# Reading mutations in a minibinder against a Streptomyces DUF7848 protein

The binder covered a patch of helix and adjoining loop on its target, a DUF7848 domain-containing protein from Streptomyces. The patch had serines at one edge, a largely nonpolar middle and charged side chains at the other edge.

Target sequence: MATPVPVPTRMEIQITGIRAHFAECVTEQDDGEMCDACSSAWDSPVPANAWIRAHADEKGHTKFKKHTEEDVTTFTRPARAK

Starting binder, 68 residues: HPPSRKDLILVLAYLILDNPEKREEVIRRTRAAGSEEEFRRAVEEAAREYPGDAERIRAMGEEVLRQR

On the target, the loop ran from C38 to W42, while the helical part supplied V46, P47, A50, W51 and A54, along with the charged R53, D57 and E58. All structures and effects on binding described here were computed rather than measured. Each mutant was made from, and compared with, the best design up to that point, called the template.

## 1. Y14V

Y14V was predicted to impair binding. In the binder's first helix, Y14 had rested against target R53, A54 and D57 and formed a hydrogen bond with D57. The mutant could not be placed reliably on the target, probably because valine offered neither the ring's reach nor its hydroxyl.

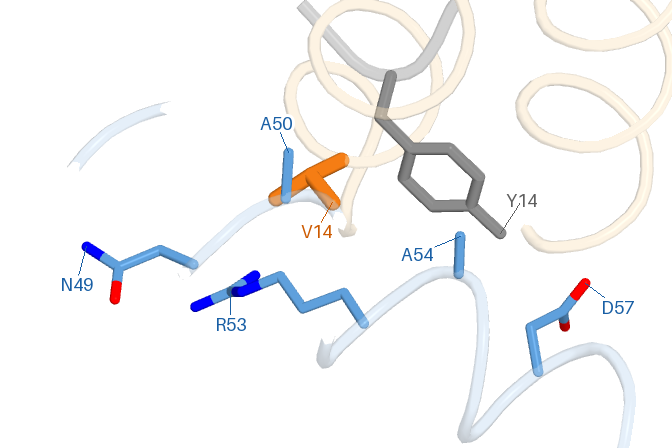
Y14V near target N49, A50, R53, A54 and D57, with the old side chain gray, the new one orange and target residues blue. Dashes in these pictures mark polar contacts in a single prediction; the discussion ignores those that don't recur across predictions.

## 2. D7N

The D7N mutant was less likely to bind, by the model. D7, also in the first helix, had nestled against target S40, W42 and W51, hydrogen bonding to W51 and to both the side chain and backbone of S40. Asparagine left the binding mode uncertain. Although similar in size, it removed the charge and replaced an acceptor oxygen with a donor group, which may have upset that network.

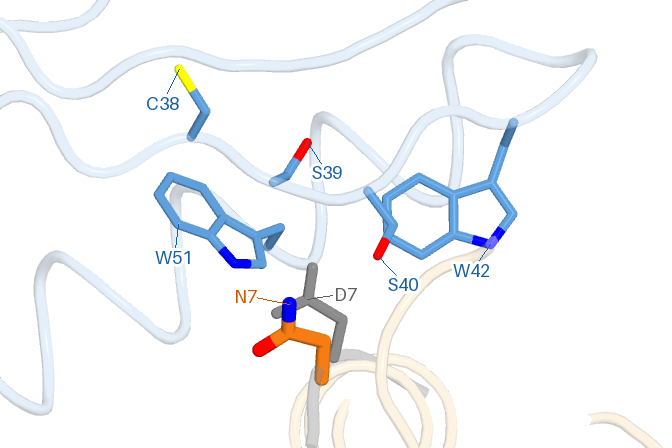
D7N laid onto the template's pose, beside target S40, W42 and W51.

## 3. T30G

T30G was predicted to be damaging. T30, in the binder's second helix, had made no lasting contact with the target, yet the mutant gave no dependable complex. The contacts did not explain this, though glycine's flexibility may have weakened the helix.

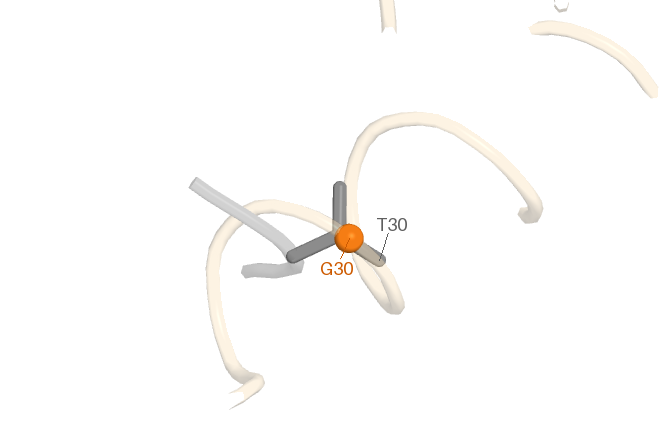
T30G, with no target residue close enough to draw.

## 4. L15A

With L15A, the design was predicted to bind worse. L15 had leaned from the first helix onto target A50, and the model could not settle on a placement for the mutant. Alanine was presumably too short to cover this nonpolar spot.

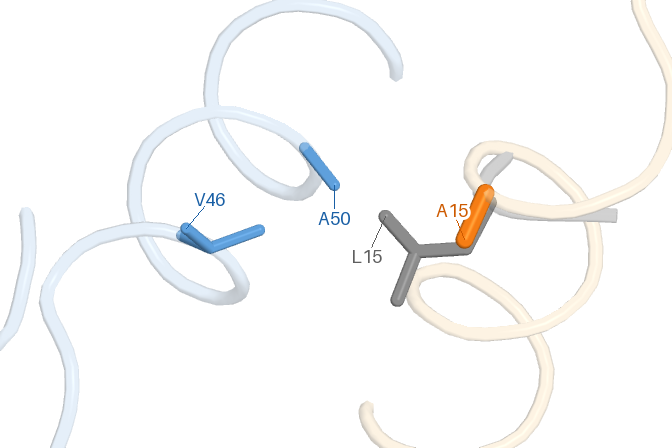
L15A beside target V46 and A50.

## 5. D7I

D7I was predicted to impair binding severely. Isoleucine's side chain could form none of the aspartate's hydrogen bonds to target S40 and W51, and no trustworthy arrangement emerged. Together with D7N, this suggested that the site favored a carboxylate over either an amide or hydrophobic bulk.

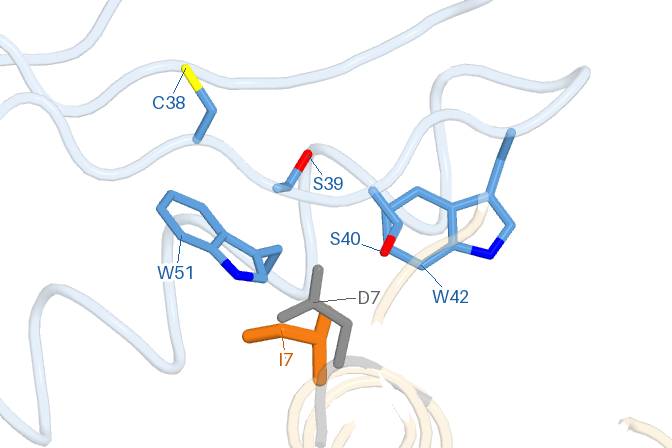
D7I superimposed on the template's pose, near target S40, W42 and W51.

## 6. H1S

H1S was predicted to improve binding, and this mutant became the template. At the binder's N-terminus, histidine had held no steady contact, whereas serine grazed target A41. A smaller residue may have fitted more easily beside the target loop, but so faint a touch was a weak explanation.

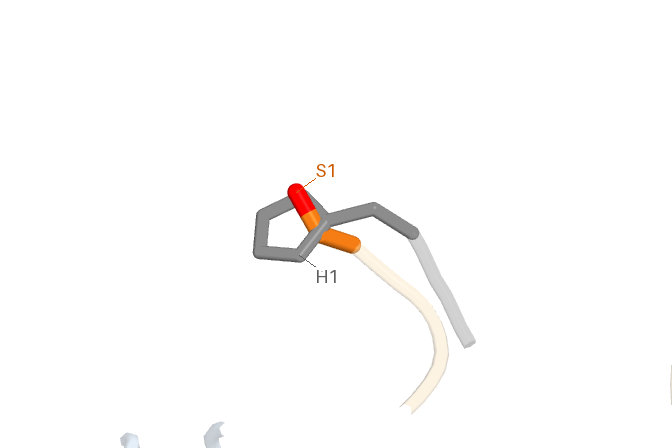
H1S, with no target residue within drawing range.

## 7. Y14Q

By the model, Y14Q made binding much less likely. Tyrosine's contacts with target R53, A54 and D57 gave way to a poorly defined complex. Glutamine could in principle still donate a hydrogen bond, so this result and Y14V both pointed to a role for the broad, rigid ring.

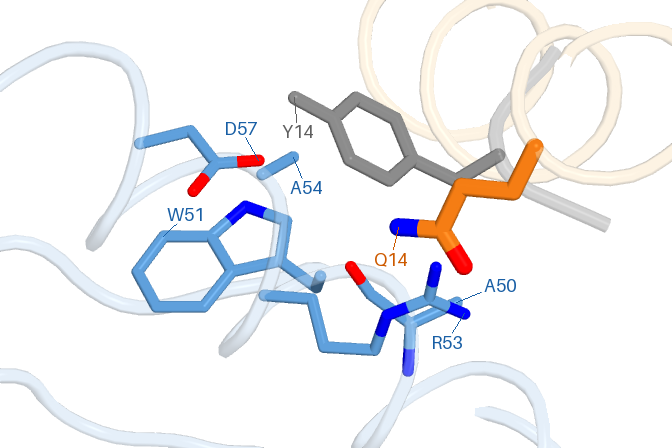
Y14Q laid onto the template's pose, near target R53, A54 and D57.

## 8. V11I

V11I was predicted to be highly damaging. From the first helix, V11 had fitted among target W42, P47, A50 and W51. Isoleucine added only one carbon, yet the mutant found no convincing position, suggesting that this hydrophobic pocket had little room to spare.

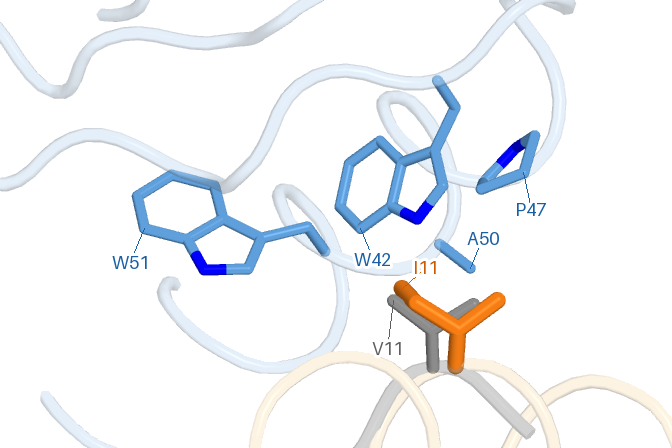
V11I among target W42, P47, A50 and W51.

## 9. E24A

E24A was predicted to be advantageous and joined H1S in the template. Neither glutamate nor alanine at this second-helix position engaged the target consistently, so contacts did not account for the gain. Alanine's preference for helices may have helped the binder hold its shape.

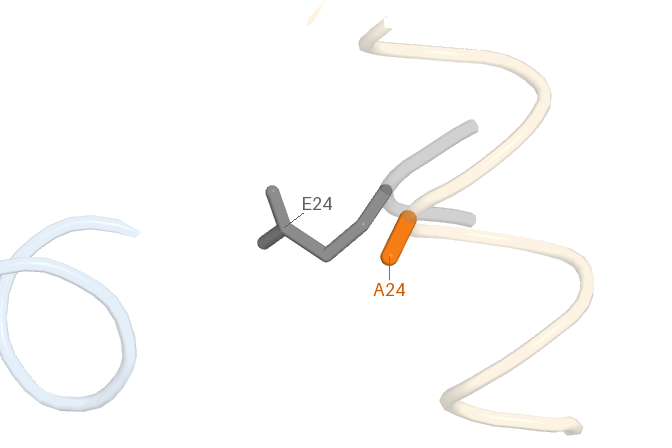
E24A, with no target residue near enough to show.

## 10. D7N

Repeated on the H1S+E24A template, D7N was predicted to bind far worse. Aspartate had again bonded to target S40 and W51, and asparagine again left the docking unresolved. The gains elsewhere had evidently not made the carboxylate dispensable.

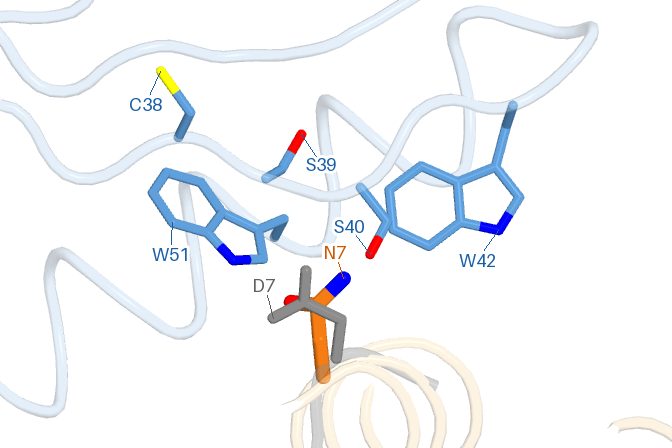
D7N overlaid on the template's pose, with target S40, W42 and W51.

## 11. K22A

K22A was predicted to improve binding greatly and was carried forward, making the template H1S+K22A+E24A. This second-helix position had no persistent target contact before or after, which left the cause open. Greater helix stability or altered charge balance could have contributed.

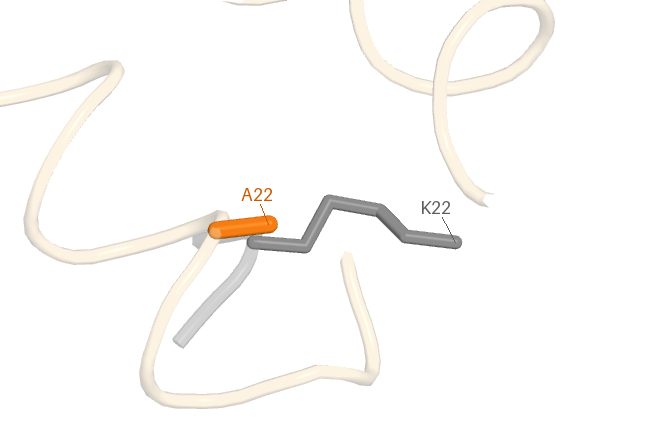
K22A, with no target residue close enough to appear.

## 12. E44D

E44D was predicted to be tolerated but offered no clear advantage, so the template kept E44. Both acidic residues sat in the binder's third helix without a regular target partner, consistent with the lack of effect.

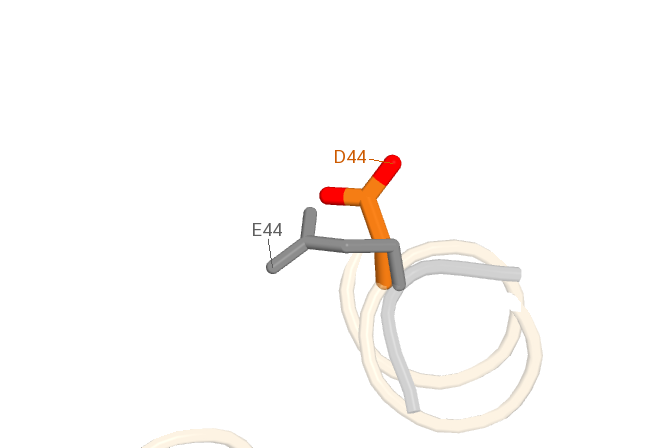
E44D, with the target beyond drawing range.

## 13. P3F

The P3F mutant was far less likely to bind, by the model. Proline in the binder's N-terminal loop had lain against target W42, and phenylalanine did too, so the contacts alone did not explain the loss. Proline's compact ring and restricted backbone may have positioned the loop in a way that phenylalanine could not.

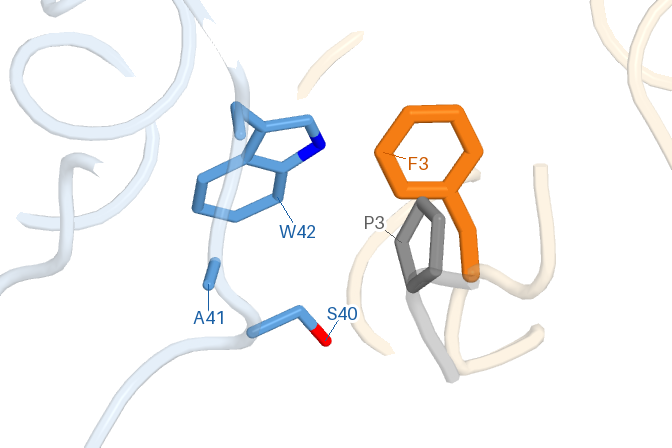
P3F beside target S40, A41 and W42.

## 14. S1A

S1A left predicted binding about the same, and serine stayed in the template. Alanine brushed target A41 just as serine had. The earlier benefit at the binder's N-terminus therefore seemed to owe more to removing histidine than to adding a hydroxyl.

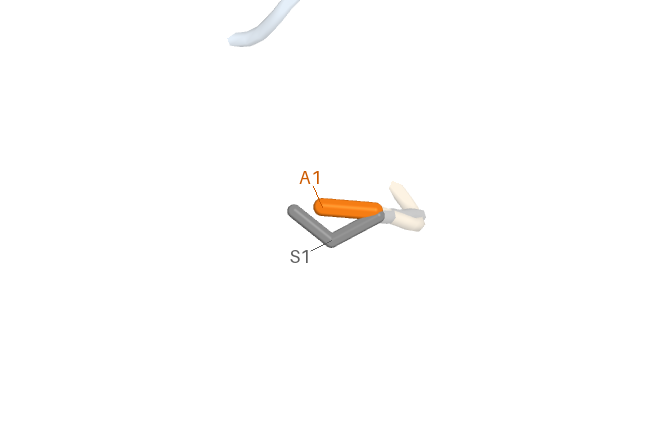
S1A, with no target residue near enough to draw.

## 15. A47V

By the model, A47V was about as likely to bind as the template, and it was not retained. Neither residue made sustained target contact from the binder's third helix, which apparently had room for the larger side chain.

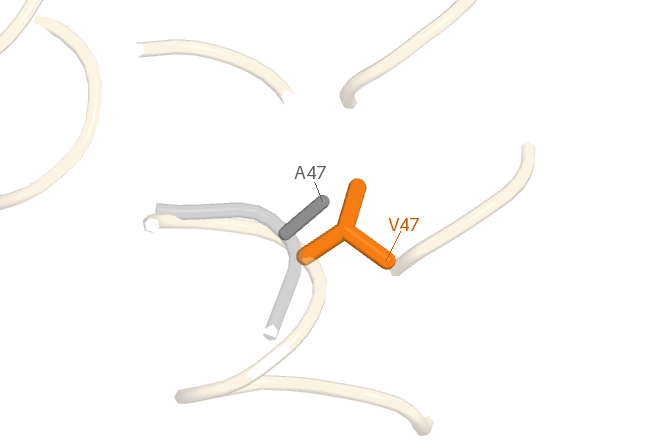
A47V, with no target residue in range.

## 16. R31K

R31K was predicted to be tolerated, leaving the template unchanged. In the second helix, R31 had formed a salt bridge with target E58, whereas lysine only skimmed that residue. Either a nearby positive charge sufficed or the bridge had contributed little.

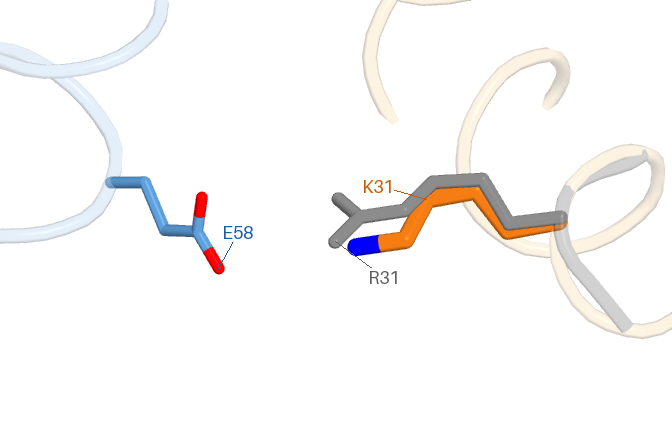
R31K beside target E58.

## What the predictions favored

The best design was H1S+K22A+E24A, predicted to bind far better than the start. Its confidently modelled interface preserved the starting contacts, with binder L15 now reaching target V46 as well as A50.

Final sequence: SPPSRKDLILVLAYLILDNPEARAEVIRRTRAAGSEEEFRRAVEEAAREYPGDAERIRAMGEEVLRQR

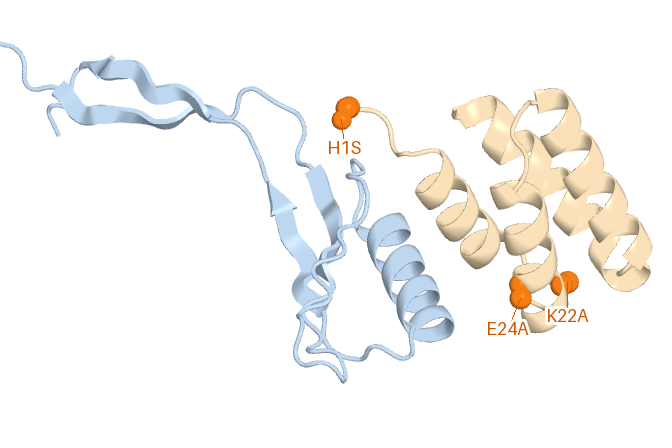
The whole final complex, with the target pale blue, the binder pale orange and side chains that differ from the start as orange spheres.

The predicted gains came from small residues outside the main contacts: serine at binder position 1, where alanine served about equally, and alanine at 22 and 24.

The binder's first helix and the loop before it carried most of the interface. The predictions favored proline at 3 against target W42, aspartate at 7 bonding to S40 and W51, compact valine at 11 in the tryptophan-lined pocket, tyrosine at 14 across R53, A54 and D57, and leucine at 15 over V46 and A50. Arginine or lysine suited position 31, opposite target E58. Binder S4, L10 and R23 also made contacts, but their preferences went untested.

The changes to avoid, by the model, were replacing P3 with a bulky aromatic, removing the carboxylate at 7, enlarging V11, giving up the ring at 14, shortening L15 and putting glycine into the second helix at 30.